A binder for this Rrf2 family transcriptional regulator, from the Terrabacteria group, faces a chemically mixed site. Aromatic and aliphatic side chains lie among acids and bases, spread over both helices and loops.

Target sequence: MAIASRYTVALHILTLLSYTSERMHKYLTSDFIAKSVNTNPVFIRRILSSLSSAGLVQVRYGTGSGWCLAKEPAEITFLDVYEAVEQKKLFEYHHSTPNPVCPIGGNIQTSLESFYEEAEQAMKTNLSQSTIADLLLDTVQQSELRMNDNLPDIDK

Starting minibinder: SSEEEKKEREEVLKGYNRLLRALIEFFDLPKPEKNADGSPATPEDQKKRRKAREKAKKKVAKEFAELKKLVKEKRKKRKKRQRRRRGGGGRRRR

Folding the sequences together gives this model.
């Protein structure tokens, strides 16, 4: 599974929990979340564990137990989610050391450092500008524009 | 007006809420054939579970149909407001 799929799944989970926590006062099982995402529950539980460790979700116990947000949706940025589930640098260097006798090969990674840092910071700044509340609003608007004529078969 | 648009949006959101509640209720129902521990359900339990699942499916279909009506009504009102804005200062030609 690609790294982008993990991040997308995390955003999906948080958007779903944002709706159910705020508008329905319901907590969702990992099994239901997995049906919404259409993936296996073990993968969902791994993502939930990462989000929980970052303080973004929590489990509530008792009657109707399940997952919910630990913070308000407007307080959760896309950057918060990225940092919770993505551990790799955006840009990677060579797998093996370039030839040090070559003036380019011996210096290229040092030279790239500031270019890569600036690009990564620009991405992080952009991700900090949007929240889970923004994503929920857009998702509901998209569903209104694209609503299907027929109900899919939910028994399958 | 901005207030009328907010009211329409809240009505559609309530429709989404009802549909999602119905979906959660359906997916929380036990499967007809087996108990939680994996053992076979009795014929009586299977019949009860199938009946409950069919009732929940009908509720999902009802809420889906009602949401479709709300979204369609919102689209019609938006188009009507757009026509009034575009045509409000112009003359009609015959």
């Amino acid at each position: 599974m690609a790294i982008a799929s993990r991040y997308t799944v995390a955003l999906h989970i948080l958007t779903l929990l944002s709706y159910t926590s705020e508008r329905m006062h319901k907590y969702l099982t990992s099994d239901f979340i997995a049906k919404s995402v259409n993936t296996n529950p073990v993968f969902i539980r791994r993502i939930l564990s990462s989000l929980s460790s970052a303080g973004l979700v929590q489990v509530r116990y008792g009657t109707g137990s399940g997952w919910c947000l630990a913070k308000e949706p407007a307080e959760i940025t896309f950057l918060d989610v990225y940092e919770a589930v993505e551990q790799k640098k955006l840009f990677e260097y060579h797998h093996s050391t370039p030839n040090p006798v070559c003036p380019i090969g011996g210096n290229i990674q040092t030279s790239l450092e500031s270019f890569y840092e600036e690009a990564e910071q620009a991405m992080k700044t952009n991700l900090s500008q949007s929240t889970i509340a923004d994503l929920l609003l857009d998702t509901v608007q998209q569903s209104e524009l694209r609503m299907n004529d027929n109900l899919p078969d939910i028994d399958k | 007006s901005s207030e009328e648009e907010k009211k329409e949006r809240e009505e559609v959101l309530k429709g989404y809420n009802r549909l999602l509640r119905a979906l959660i209720e359906f997916f929380d129902l036990p499967k007809p054939e087996k108990n939680a521990d994996g053992s076979p359900a009795t014929p009586e339990d299977q019949k009860k579970r199938r009946k409950a699942r069919e009732k929940a499916k009908k509720k999902v279909a009802k809420e889906f149909a009602e949401l479709k009506k709300l979204v369609k009504e919102k689209r019609k009102k938006r188009k009507k407001r757009q026509r009034r804005r575009r045509g409000g200062g112009g003359r009609r030609r015959r």

The binder meets the site with two helices. All structures are models, and computation rather than experiment decides whether a replacement helps, harms or leaves binding alone. Each design is made from the best so far, called the incumbent, and compared with it.

Problem: What do L23Y in the binder's first helix and K74R in its second achieve?

Solution: Predicted binding is about unchanged, so the incumbent stays. Binder Tyr23 keeps leucine's contact with target Ile154 and adds Phe32, while Arg74 preserves the salt bridge to target Glu144. Both largely repeat the existing chemistry.

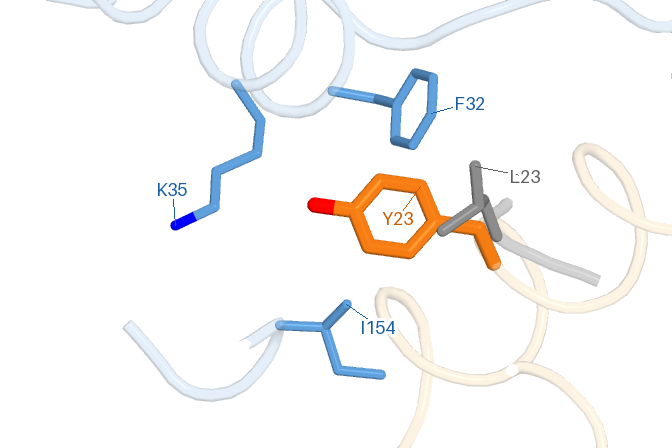
L23Y near target Phe32, Lys35 and Ile154, with the old side chain gray, the new one orange and target residues blue. Dashes in these pictures mark polar contacts in a single prediction; the discussion ignores those that don't recur across predictions.

Problem: How does I24L, in the first helix, fare?

Solution: It is predicted to weaken binding. Isoleucine rests against target Lys26, Leu28 and Phe32. Its branching may suit that surface, but the leucine design cannot be placed reliably, leaving the reason uncertain.

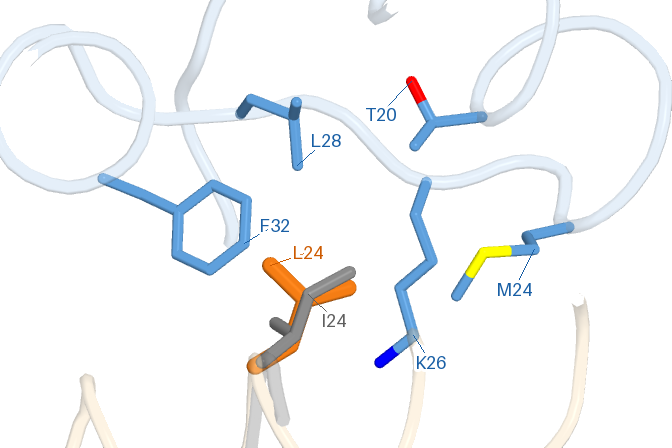
I24L near target Lys26, Leu28 and Phe32.

Problem: What follows from N17D, also in the first helix?

Solution: It is predicted to strengthen binding greatly and is carried forward. Asparagine touches target Tyr19 and shares a backbone hydrogen bond with it. Aspartate also hydrogen-bonds to Tyr19 and adds a salt bridge to target Arg23. Gaining a complementary charge at almost the same size probably explains the benefit.

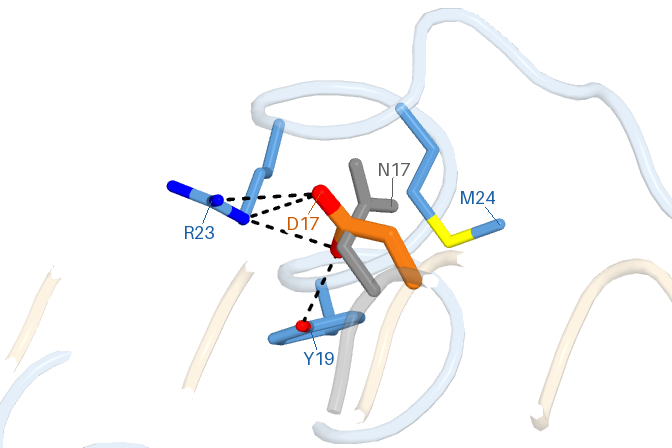
N17D beside target Tyr19, Arg23 and Met24.

Problem: What happens with R21E in the first helix and K68W in the second?

Solution: The pair is predicted to improve binding, and both join the incumbent. Binder position 21 trades packing and a backbone hydrogen bond at target Met24 for a salt bridge to Lys26. Binder Trp68 gives up lysine's hydrogen bond to the backbone of target Asp149 but lies across Met147, Asn148 and Asp149. Either replacement could be responsible.

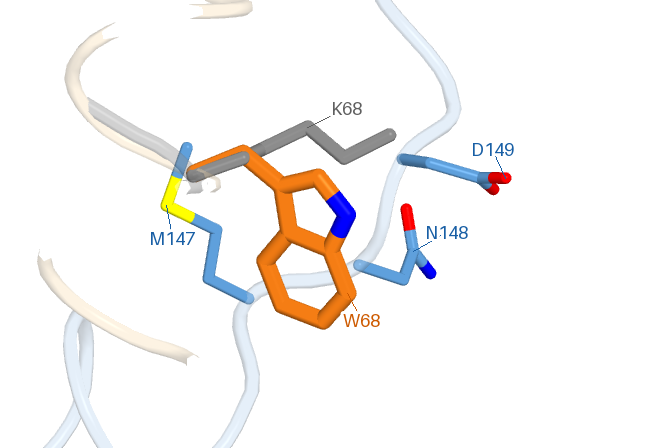
K68W beside target Met147, Asn148 and Asp149.

Problem: How do F26E and R75V, again one in each helix, compare with the incumbent?

Solution: This design is far inferior by the score. Binder Glu26 loses phenylalanine's hold on target Ile154. Binder Val75 touches target Asn148 and Leu151 but cannot reproduce arginine's hydrogen bonds to the backbone of Glu144, Leu145 and Met147. The binder shifts, and its salt bridges to target Asp155 disappear. The blame cannot be divided between the replacements.

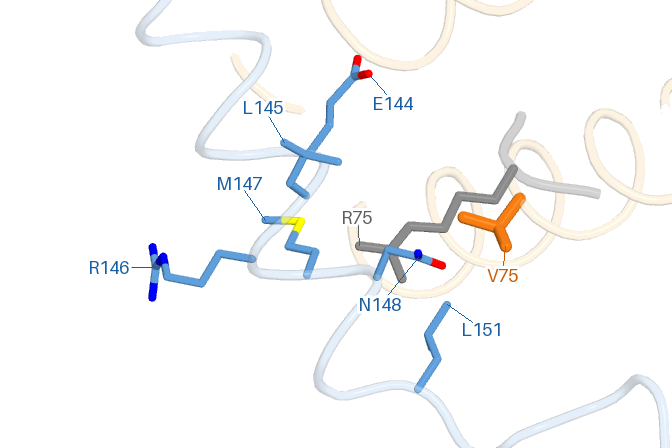
R75V with target Glu144 through Asn148 and Leu151.

Problem: What does L67K do in the second helix?

Solution: It is predicted to impair binding. Both side chains contact target Met147, but a long, charged lysine is plausibly a poorer neighbor for that nonpolar residue.

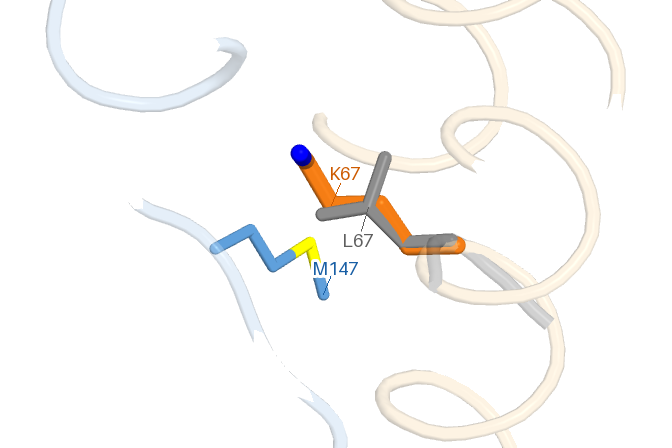
L67K beside target Met147.

Problem: What if the first helix takes both Y16M and D17M?

Solution: Together they are predicted to weaken binding. Binder Tyr16 only grazes the target, whereas Met16 lies against target Val140 and Glu144. Binder Met17 still touches target Tyr19 and Arg23 but cannot form a salt bridge, and the bridge from binder Glu21 to target Lys26 also goes. Lost charge pairing may outweigh the added packing, though neither replacement is isolated.

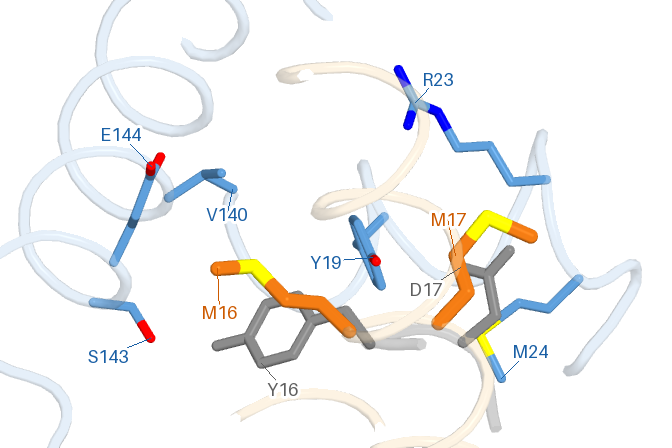
Y16M and D17M among target Tyr19, Arg23, Val140 and Glu144.

Problem: What comes of E21I with F27G, both in the first helix?

Solution: The result is inferior by the score. Binder Ile21 touches target Met24 instead of pairing with Lys26. Glycine makes a backbone hydrogen bond to target Lys35 but has no ring to cover Phe32 and Lys35. Either loss could matter, as could glycine's tendency to destabilize helices.

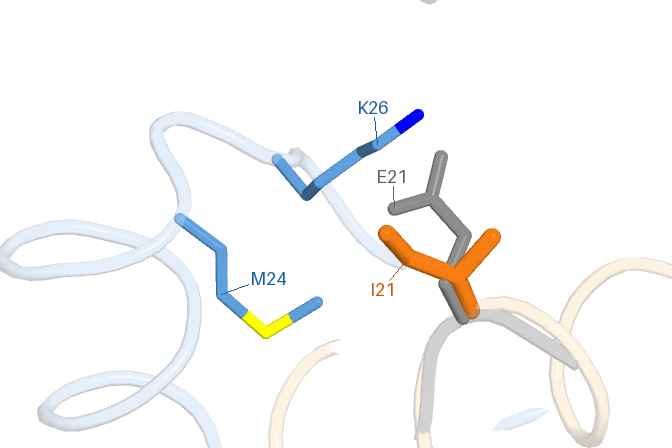
E21I near target Met24 and Lys26.

Problem: How does L67A, in the second helix, perform?

Solution: It is predicted to strengthen binding, giving a new incumbent. Alanine still reaches target Met147. Elsewhere, binder Arg9 gains a salt bridge to target Glu144, while binder Glu21 loses its bridge to target Lys26. A smaller side chain may let the helices settle differently, though the local contact does not explain the gain.

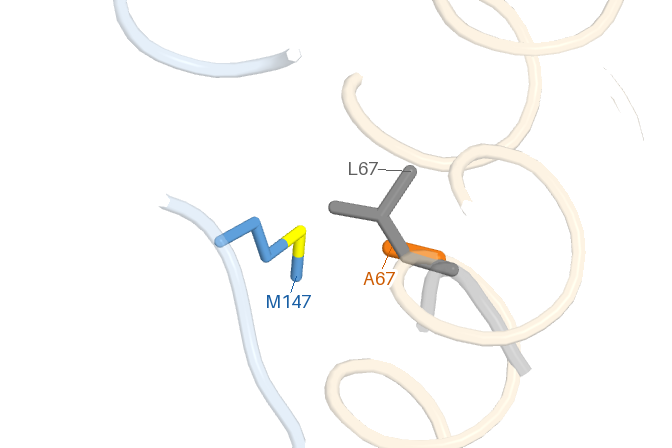
L67A next to target Met147.

Problem: What is the effect of reversing a first-helix charge with R9D?

Solution: The design is about level by the score and is not adopted. Aspartate loses the salt bridge to target Glu144 and finds no lasting partner, while binder Val12 and Tyr16 come against Glu144. The bridge therefore seems dispensable.

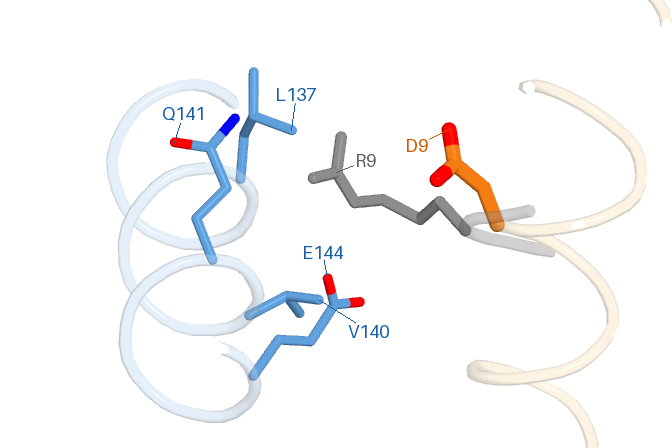
R9D near target Leu137, Val140, Gln141 and Glu144.

Problem: Where does L23F, in the first helix, rank?

Solution: It is inferior by the score. Leucine in this incumbent touches target Phe32, whereas phenylalanine touches Ile154 instead. Leaving Phe32 may be the cost, since the tolerated tyrosine in the earlier design reaches both.

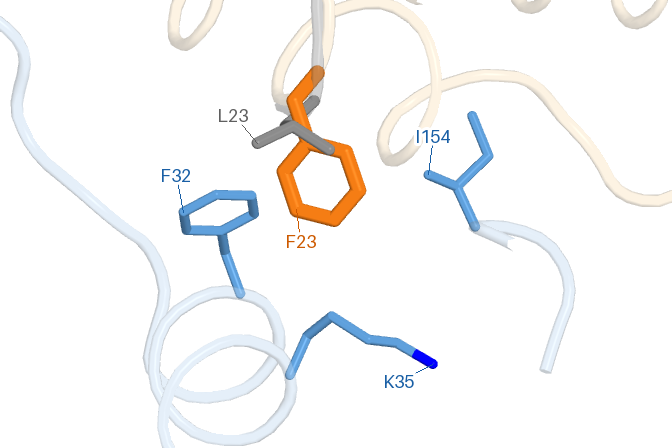
L23F near target Phe32, Lys35 and Ile154.

Problem: What does lengthening a first-helix acid with D17E do?

Solution: It is predicted to impair binding. Glutamate keeps the salt bridge to target Arg23 and reaches Met24, but loses the hydrogen bond to Tyr19. Charge alone appears insufficient, as the extra methylene probably misplaces the carboxylate for serving both partners.

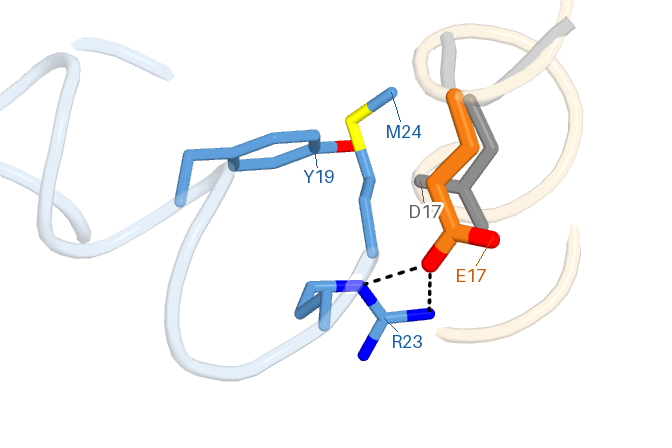
D17E beside target Tyr19, Arg23 and Met24.

Problem: How does the first helix respond to L23M?

Solution: Predicted binding holds roughly steady, and leucine stays. Flexible methionine keeps the contact with target Phe32 and adds Ile154. This fits the idea that Phe32 is the more useful partner for this position.

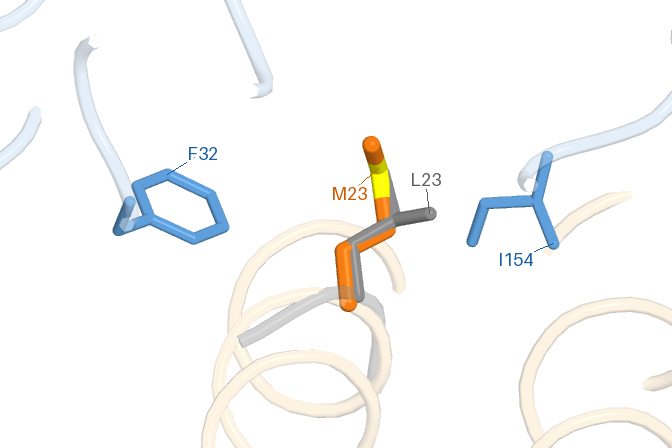
L23M with target Phe32 and Ile154.

Problem: What happens when W68K restores the second helix's starting lysine?

Solution: The designs are comparable by the score, so tryptophan remains. Lysine covers less of the target loop, but keeps Met147 and regains the hydrogen bond to the Asp149 backbone. This hints that R21E drives the earlier paired gain, although the background now includes L67A.

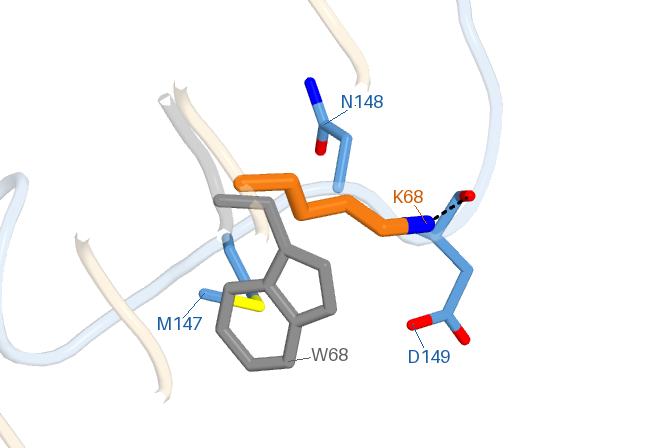
W68K beside target Met147, Asn148 and Asp149.

Problem: What does D17W bring to the first helix?

Solution: It is predicted to weaken binding severely. Tryptophan lies against target Tyr19 and Arg23 with neither aspartate's hydrogen bond nor its salt bridge. Binder Leu13 also loses its backbone hydrogen bond to Tyr19. Bulk seems a poor substitute for these polar interactions.

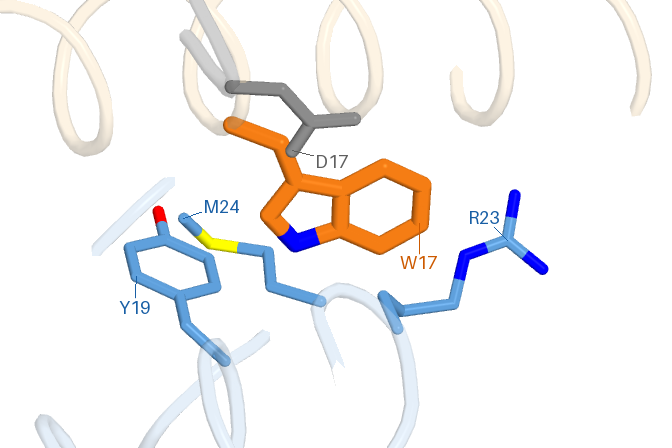
D17W near target Tyr19, Arg23 and Met24.

Problem: How does A67Y fare in the second helix?

Solution: It is predicted to impair binding greatly. Like alanine, tyrosine touches target Met147, but binder Tyr16 loses its hydrogen bond to target Ser143 and binder Arg9 its bridge to target Glu144. The large ring probably crowds the interface, consistent with alanine outranking leucine and lysine.

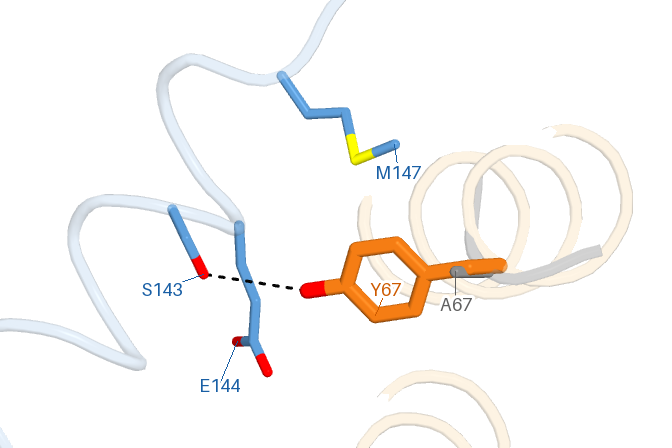
A67Y near target Ser143, Glu144 and Met147.

Problem: What results from exchanging first-helix rings with F27H?

Solution: Predicted binding is essentially preserved, and the incumbent stands. Histidine meets target Phe32 and Lys35 as phenylalanine does, suggesting that a smaller, more polar ring can do the same job.

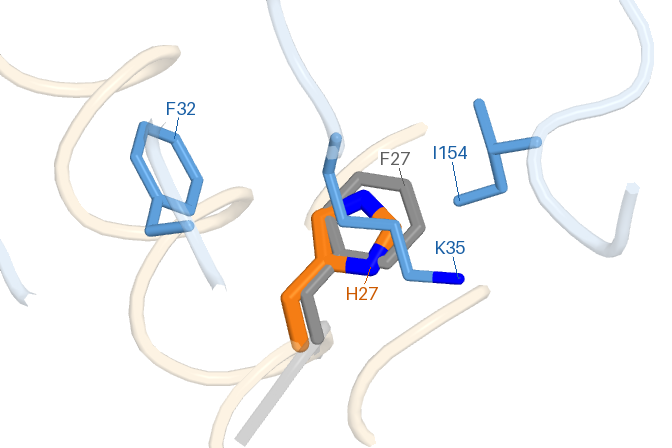
F27H near target Phe32, Lys35 and Ile154.

The best design overall carries N17D, R21E, L67A and K68W, and is far superior to the start by the score. Its interface is modelled with confidence.

Final sequence: SSEEEKKEREEVLKGYDRLLEALIEFFDLPKPEKNADGSPATPEDQKKRRKAREKAKKKVAKEFAEAWKLVKEKRKKRKKRQRRRRGGGGRRRR

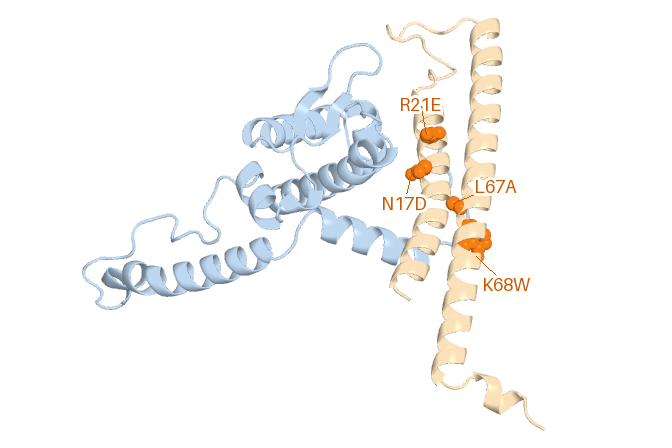
The final complex, with the target pale blue, the binder pale orange and side chains that differ from the start as orange spheres.

On the binder's first helix, the predictions most clearly favor aspartate at 17, where it engages both target Tyr19 and Arg23. They also favor isoleucine at 24, against target Leu28 and Phe32, and a side chain at 23 that reaches Phe32. Evidence from paired replacements tentatively supports glutamate at 21 near target Lys26, phenylalanine at 26 against target Ile154, and a ring at 27, where histidine also serves.

On the second helix, they favor a small residue at 67 beside target Met147, while 68 accepts tryptophan or lysine and 74 accepts lysine or arginine. The best model also retains binder Phe64 along the target loop from Met147 to Leu151, binder Arg75 bonded to the target backbone, and binder Arg53 and Lys57 paired with target Asp155.

The predictions disfavor a longer or uncharged side chain at binder position 17, bulk at 67, phenylalanine at 23, leucine at 24, and removing Phe26 and Arg75 together.